The target is an ArsC family reductase from a Xanthomonadales bacterium.

Target sequence: MKIFGIKNCDKIKKTILWCAQNQRMCYFHDYRVDGTDEELLNHFLKQHPLEELINKKSTTWRNLSDHEKSNLNKNLVINNPTLLIRPIVENNGEITIGFFPEKW

Starting antibody Fv, with each chain numbered sequentially: VH: QVQLVQSGAEVKKPGSSVKVSCKASGGTFRNSALSWVRQAPGQGLEWMGGIIVRIGEKNYAQKFQGRVTITADESTSTAYMELSSLRSEDTAVYYCARERTRKGMFAFWGQGTLVTVSS VL: DIVMTQSPDSLAVSLGERATINCKSSQSHKNELLKFAELAWYQQKPGQPPKLLIYWTTFRDSGVPDRFSGSGSGTDFTLTISSLQAEDVAVYYCQQDDNDIYTFGQGTKVEIK

Structure prediction before any mutation:
Amino acid sequence: MKIFGIKNCDKIKKTILWCAQNQRMCYFHDYRVDGTDEELLNHFLKQHPLEELINKKSTTWRNLSDHEKSNLNKNLVINNPTLLIRPIVENNGEITIGFFPEKW
Amino acid sequence: QVQLVQSGAEVKKPGSSVKVSCKASGGTFRNSALSWVRQAPGQGLEWMGGIIVRIGEKNYAQKFQGRVTITADESTSTAYMELSSLRSEDTAVYYCARERTRKGMFAFWGQGTLVTVSS
Amino acid sequence: DIVMTQSPDSLAVSLGERATINCKSSQSHKNELLKFAELAWYQQKPGQPPKLLIYWTTFRDSGVPDRFSGSGSGTDFTLTISSLQAEDVAVYYCQQDDNDIYTFGQGTKVEIK
Repeated sequence: MKIFGIKNCDKIKKTILWCAQNQRMCYFHDYRVDGTDEELLNHFLKQHPLEELINKKSTTWRNLSDHEKSNLNKNLVINNPTLLIRPIVENNGEITIGFFPEKW
Repeated sequence: QVQLVQSGAEVKKPGSSVKVSCKASGGTFRNSALSWVRQAPGQGLEWMGGIIVRIGEKNYAQKFQGRVTITADESTSTAYMELSSLRSEDTAVYYCARERTRKGMFAFWGQGTLVTVSS
Repeated sequence: DIVMTQSPDSLAVSLGERATINCKSSQSHKNELLKFAELAWYQQKPGQPPKLLIYWTTFRDSGVPDRFSGSGSGTDFTLTISSLQAEDVAVYYCQQDDNDIYTFGQGTKVEIK
């Protein structure tokens, strides 16, 4: 199971703790350390539209200009990885957006 | 496999500065969270600070805030720790360390660099 | 900064007997699940860098023998060596991660009795 997010996010810590409690082999990809390239983003986009990947509650989103918000694109996300929802979870090839352990 | 190789031992006078290097190999340096940990003779481990290489974010222990500067050079895959205004109590072995998976643990350690501060 | 306090400072144990090392954090927070998940244990032998044993309270690092186990929650954590071997003579450190601010305990020296 792969977990995507930011280390200091409480939902990420909760997801990794859930893995420990359920004796799951989990790998954590930290957007800020391991990066958010076009290949990773395209991988998510195969199952979810770009708009579903965005954390509109983030400070990063609120600090975007109206032009940037209206022209949401892959490059904007690559340059601002804190726009991405945390967690994104890949389990057995299926990608879930957010904390949904019933799907894992 | 990730390997961390540090610069050699140094002897410094009080009031001077030291800059220790840590060269990484066997991984993607840009995808690193690196820290510096010191150990005075006969004493325990003391975390000094760290850097997230990709974004340049730095965190320092309160004790060293204002005296320590941590940097990274992606072109040489090398991290640096500079400690200023040296005192005799700064005599220690200085380690660089790297997290494997951002789970808050240091899986990879350099060999250590002895810094001796003597008058 | 969080203070990590280990007990005892030193421990003498007969070969094959159980060794128990305690670590206590100075802070207990409302996010108890998050706190006890972020504790690590290290072994250090003379002239060597520390070696990771346990991460996130209970998980053994790759290649760490089964005789090493971690437990605990809240502010109280334990490293147990179920059957002490000669090669386990070392100093042991706990370490907490508080959002990229790290703190080590003062260390516990384990010796053969």

All structures and outcomes here are computed predictions, and none has been tested by experiment.

Heavy-chain R54 hydrogen-bonds to the backbone of target V33 and D34 and rests against G35. What does the edit R54K mean for binding?

Predicted binding is reduced. The lysine only grazes target R32, V33 and G35, and new contacts by light-chain W56 and F59 do not compensate. Positive charge alone seems insufficient: arginine's branched tip can probably reach backbone oxygens that lysine misses.

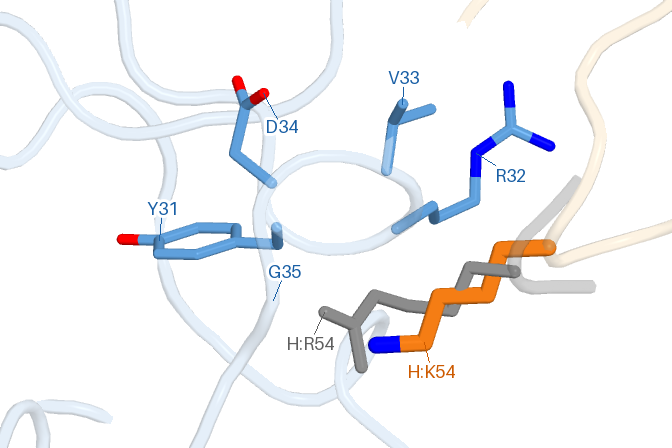
Heavy-chain R54K beside target V33, D34 and G35, with the old side chain gray, the new one orange and the target blue. Here and below, any dashes link polar atoms that lie close in one sampled model; the text follows the consensus of the predictions, so the two can differ.

Light-chain F59 lies against target A20. Is F59M expected to gain affinity?

Yes, predicted affinity improves, and this becomes the best design so far. Methionine keeps the A20 contact, light-chain A37 meets target I16, and heavy-chain N31 loses target V33. These small shifts do not clearly explain the gain.

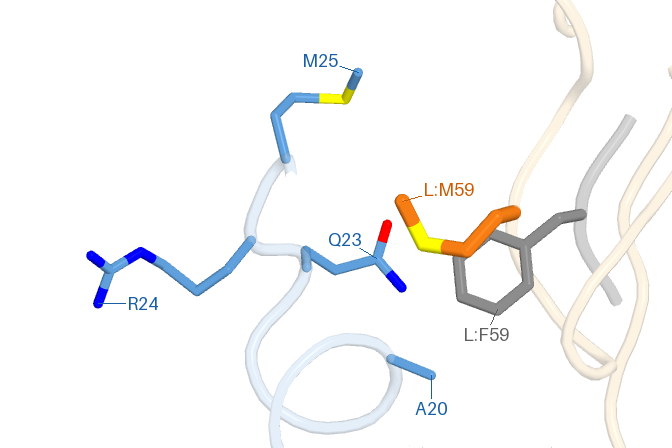
Light-chain F59M near target A20, R24 and M25.

Heavy-chain R102 touches target K7, F28 and V33 and forms a salt bridge with D30, though its charge sits close to the positive K7. Light-chain D100 pairs with that K7 and hydrogen-bonds to target N8. Is a candidate with both R102K and D100N weaker or stronger?

Weaker, in the prediction. The lysine merely brushes target F28, the asparagine keeps just a hydrogen bond to K7, and light-chain N99 loses its bond to target K13. Giving up two salt bridges may be the cost, but neither edit can be blamed alone.

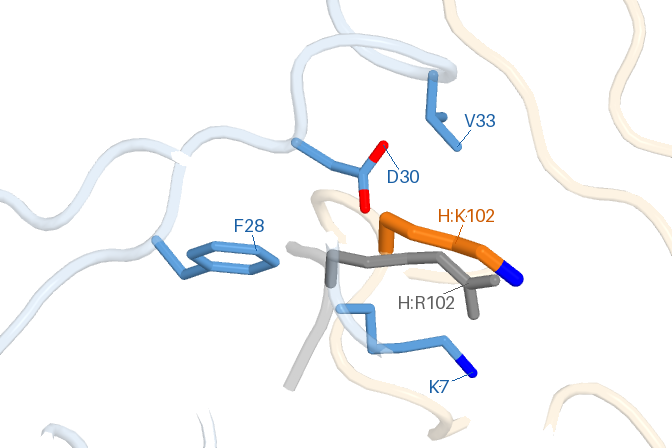
Heavy-chain R102K among target K7, F28, D30 and V33.

Heavy-chain R54 still holds the backbone of target V33 and D34. Does R54G sacrifice binding strength?

Yes, predicted strength drops. Glycine makes no lasting contact with the target. Together with the lysine result, this suggests that arginine's backbone hydrogen bonds are what count here.

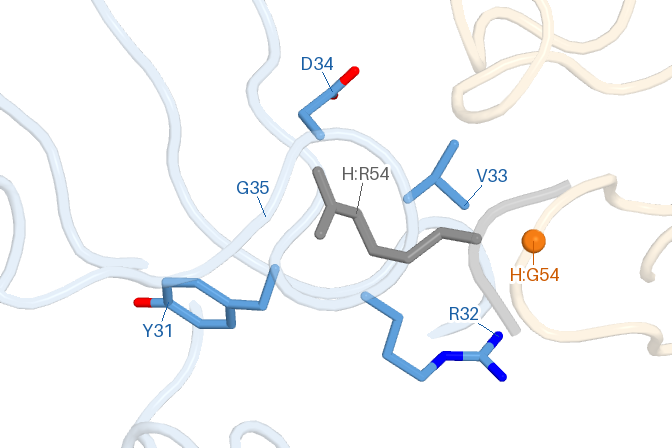
Heavy-chain R54G beside target V33, D34 and G35.

Light-chain L33 only skims target L17. How does L33F affect binding?

Predicted binding is essentially unaltered, and the edit is not kept. The larger ring does settle against L17, but extra hydrophobic contact at this spot appears to be worth little.

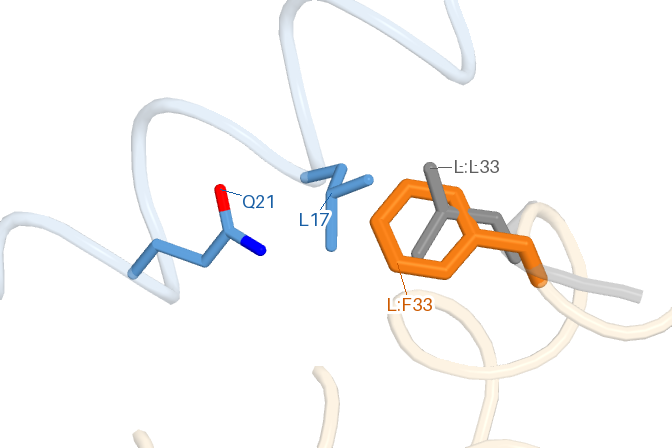
Light-chain L33F near target L17 and Q21.

Heavy-chain R102 bridges to target D30 and touches F28 and V33, while crowding the like-charged K7. Does the charge reversal R102E raise affinity?

Yes, modelled affinity improves, giving a new best design so far. The glutamate's backbone hydrogen-bonds to the backbone of target F28, in a strand. Heavy-chain E99 gains a salt bridge with target K7, while light-chain A37 and W56 meet target K13 and F28, respectively. Removing a positive charge near K7, which the earlier lysine did not do, probably lets the loop settle better.

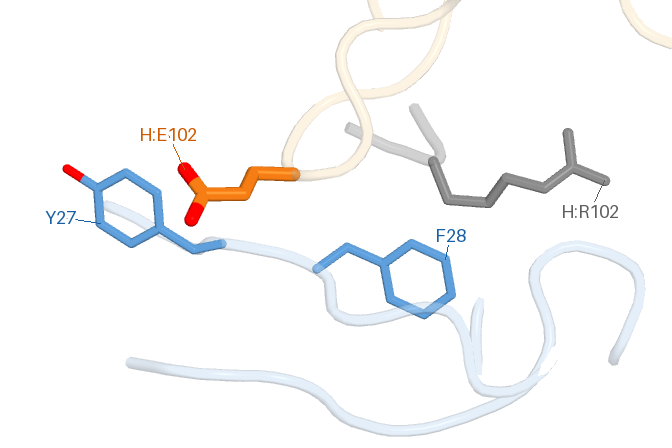
Heavy-chain R102E beside target Y27 and F28, with the old binder laid onto the new pose.

Light-chain M59 now makes only glancing contact with target M25. Weaker or stronger with M59Y?

The prediction is stronger, and tyrosine is carried forward. It lies against target A20 and M25 and hydrogen-bonds to the backbone of A20 and R24, while light-chain N31 gains a bond to target D10. The hydroxyl, which phenylalanine and methionine both lack, likely suits the exposed backbone where the target's helix ends.

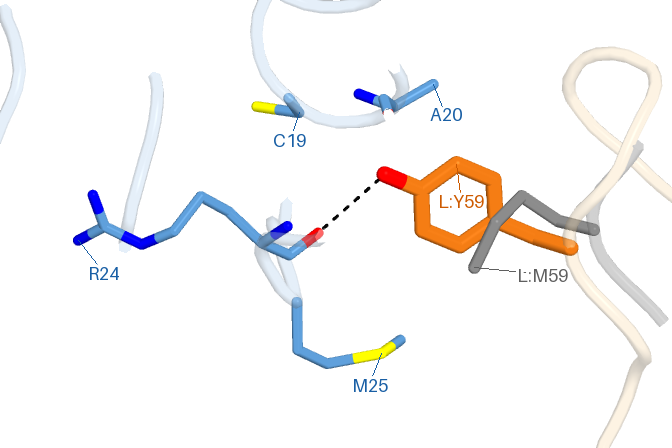
Light-chain M59Y beside target C19, A20, R24 and M25.

Light-chain L34 rests against target D10, K13 and K14, and light-chain W56 covers target I16, C26 and F28. Do L34E and W56R together cost binding strength?

Yes, the predicted loss is large. The candidate has no reliable bound arrangement, so its contacts cannot be read. Putting a charge against the hydrophobic patch under the tryptophan is a plausible cause, though the two edits are not tested separately.

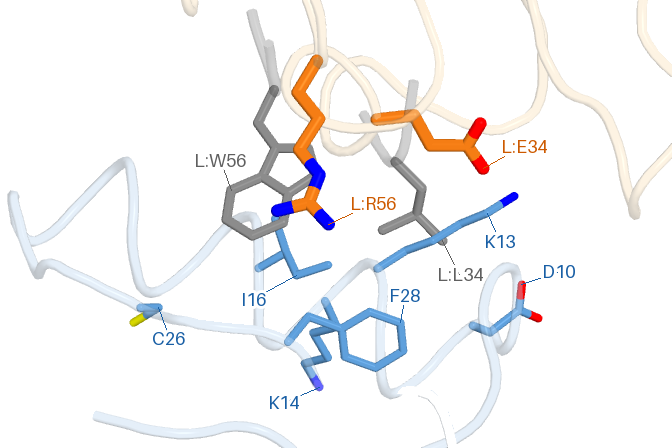
Light-chain L34E and W56R, with target D10, K13, K14, I16, C26 and F28.

Heavy-chain K103 has no consistent contact with the target. What follows for binding from K103I?

Predicted binding stays about the same, so the lysine remains. Isoleucine makes no steady contact either, which probably explains the indifference. Target K7 gains a hydrogen bond from the backbone of heavy-chain G104 and loses its salt bridge with light-chain D100.

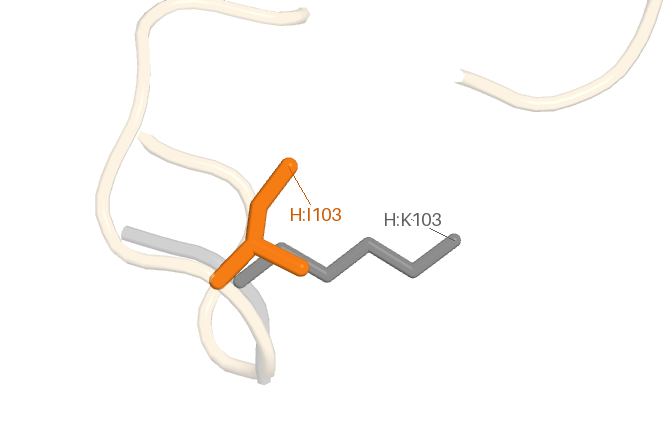
Heavy-chain K103I, with no target residue close enough to be drawn.

Light-chain Y59 touches target A20 and M25 and bonds to the backbone of A20 and R24. Is Y59E an affinity-gaining edit?

No, it reduces predicted affinity and is dropped. Glutamate loses hold of the target. It offers neither the ring's nonpolar surface nor a hydrogen-bond donor, and its negative charge is probably a poor partner for backbone oxygens.

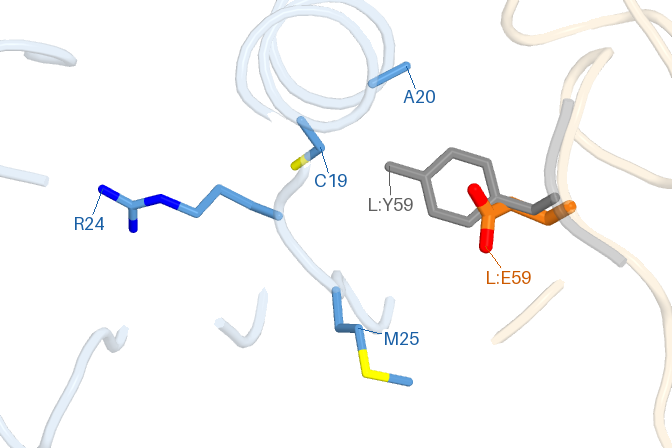
Light-chain Y59E near target C19, A20, R24 and M25.

Light-chain L33 still just brushes target L17. Is the binder weaker or stronger with L33E?

Neither, according to the prediction, and leucine stays. Glutamate grazes L17 in much the same way. With aliphatic, aromatic and acidic side chains all faring alike, this position seems peripheral.

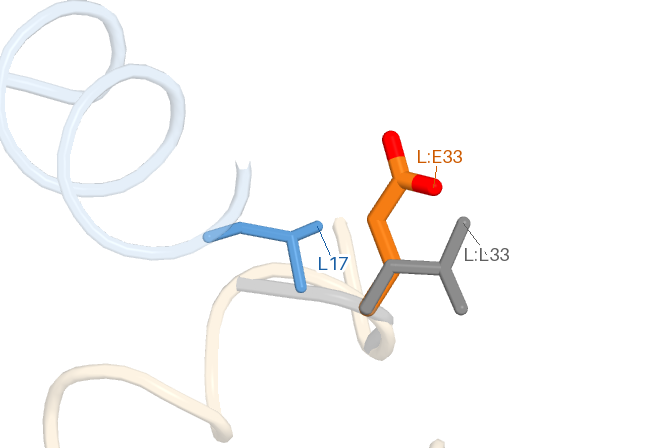
Light-chain L33E beside target L17.

Heavy-chain I52 sits against target R32 and V33, and light-chain D97 forms a salt bridge with target K7. Does combining I52L with D97G give up binding strength?

Yes, predicted strength falls sharply. The binder shifts on the target, and neither new residue keeps a stable contact. Heavy-chain E102 also loses target Y27, and light-chain N99 its bond to target K13. The K7 salt bridge may help fix the binder's position, but this pair cannot show which edit matters.

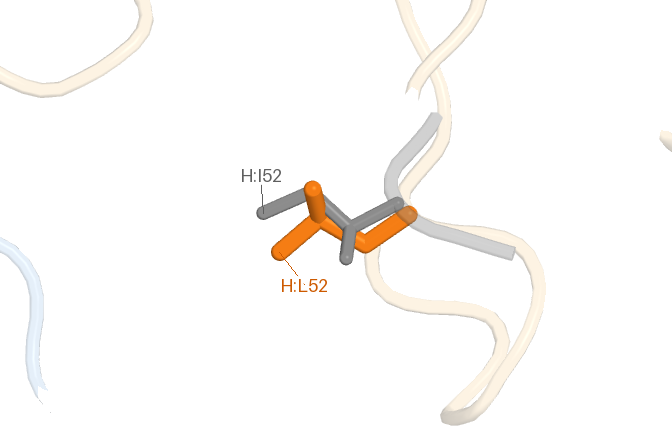
Heavy-chain I52L, with the old binder laid onto the new pose and no target residue close enough to be drawn.

Heavy-chain I52 contacts target R32 and V33, while heavy-chain T101 lightly touches target F28 and D34. What happens to binding when I52L is paired with T101A?

Predicted binding hardly changes, and neither edit is kept. Leucine retains R32, alanine grazes D34, and heavy-chain K103 meets target Y27. Since leucine is tolerated here, light-chain D97G is the likelier cause of the previous candidate's large loss, although it is never tried alone.

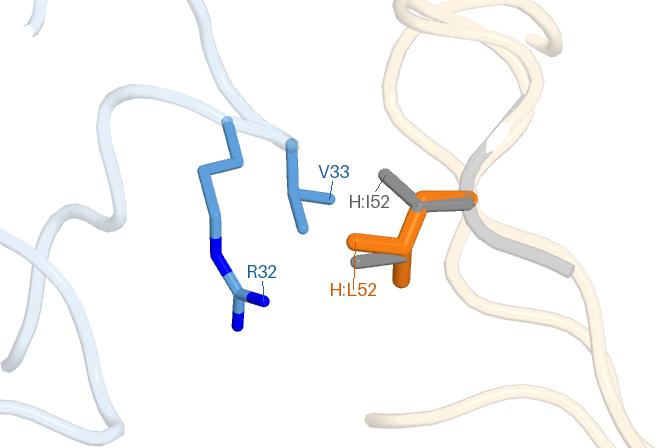
Heavy-chain I52L beside target R32 and V33.

Heavy-chain I52 remains against target R32 and V33. Does the bulkier I52W improve affinity?

No, computed affinity falls. Tryptophan touches the same two residues, but light-chain D100 loses a salt bridge with target R32, and light-chain N99 its hydrogen bond to target K13. The large ring probably disturbs neighboring polar contacts.

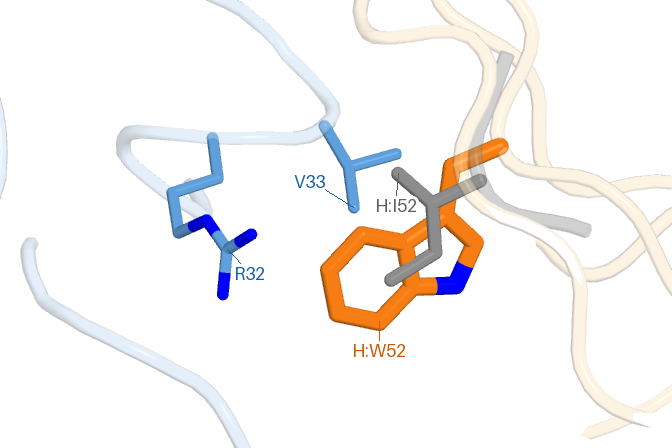
Heavy-chain I52W beside target R32 and V33.

Heavy-chain E99 forms a salt bridge with target K7, and heavy-chain G104 has no steady target contact. Weaker or stronger with E99I and G104T?

Stronger, as modelled, and the pair enters the best design so far. Isoleucine makes no regular contact, but threonine nestles against target K7 and F28. Heavy-chain T101 now touches target V33 and hydrogen-bonds to D34, and light-chain Y59 reaches target C19. Closer packing may outweigh the lost salt bridge, especially as light-chain D97 and D100 still pair with K7, but the credit cannot be divided between the edits.

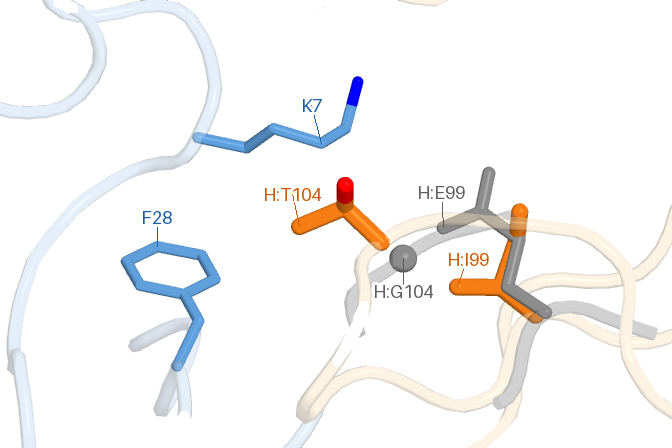
Heavy-chain G104T and E99I near target K7 and F28.

Light-chain N99 touches target N8 and hydrogen-bonds to target K13. Does N99D sacrifice binding strength?

No, predicted strength is preserved, though not improved, so asparagine stays. Aspartate keeps the N8 contact and turns the hydrogen bond into a salt bridge. Target K13 already pairs with light-chain E38, so a second acid may add little.

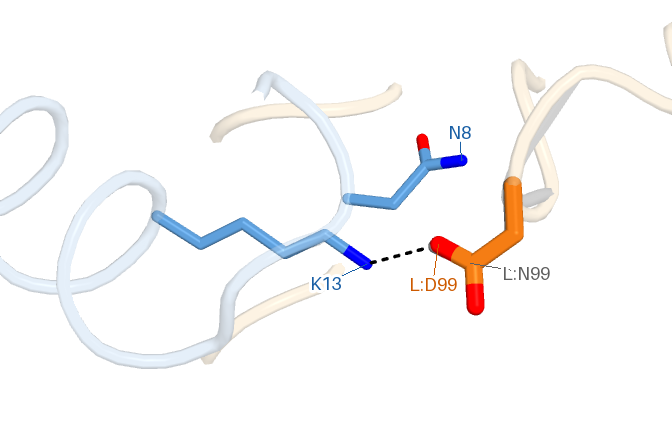
Light-chain N99D beside target N8 and K13.

Which design comes out best overall?

It is the one carrying heavy-chain E99I, R102E and G104T, with light-chain F59Y reached by way of methionine. It is predicted to bind far better than the starting antibody, and its interface is modelled with confidence.

Final sequence: VH: QVQLVQSGAEVKKPGSSVKVSCKASGGTFRNSALSWVRQAPGQGLEWMGGIIVRIGEKNYAQKFQGRVTITADESTSTAYMELSSLRSEDTAVYYCARIRTEKTMFAFWGQGTLVTVSS VL: DIVMTQSPDSLAVSLGERATINCKSSQSHKNELLKFAELAWYQQKPGQPPKLLIYWTTYRDSGVPDRFSGSGSGTDFTLTISSLQAEDVAVYYCQQDDNDIYTFGQGTKVEIK

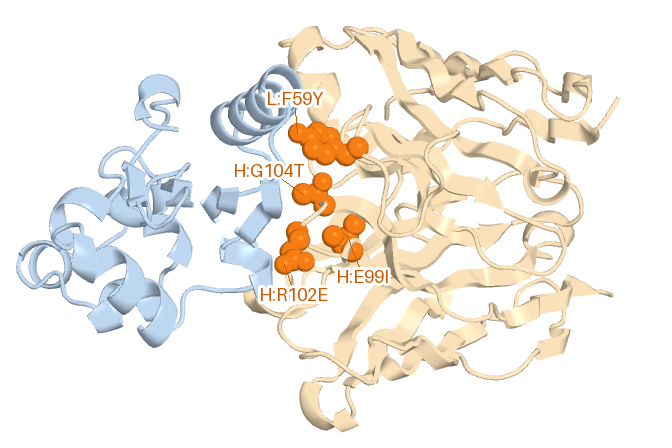
The whole final complex, with the target pale blue, the binder pale orange and the side chains that differ from the start as orange spheres.

What does this target want from a binder?

The predictions favor acidic partners for its positive residues: light-chain D97 and D100 for target K7, light-chain E38 for target K13, and heavy-chain E57 and light-chain D100 for target R32. Further acids are not automatically useful, as heavy-chain E99 proves dispensable alongside G104T and light-chain N99D adds nothing clear.

They also favor hydrogen bonds to the target's backbone, from arginine at heavy-chain 54, tyrosine at light-chain 59 and the main chain of heavy-chain E102. Packing comes from light-chain W56 over target I16, C26 and F28, light-chain L34 along the target's helix, heavy-chain T104 against target K7 and F28, and a medium-sized aliphatic residue at heavy-chain 52. Light-chain 33 and heavy-chain 103 tolerate the edits tried.

The predictions argue against a positive charge at heavy-chain 102, a bulky ring at heavy-chain 52, lysine or glycine at heavy-chain 54, and an acid at light-chain 59. On the evidence of paired edits only, they also discourage stripping the light-chain acids from target K7 or placing charges at light-chain 34 and 56.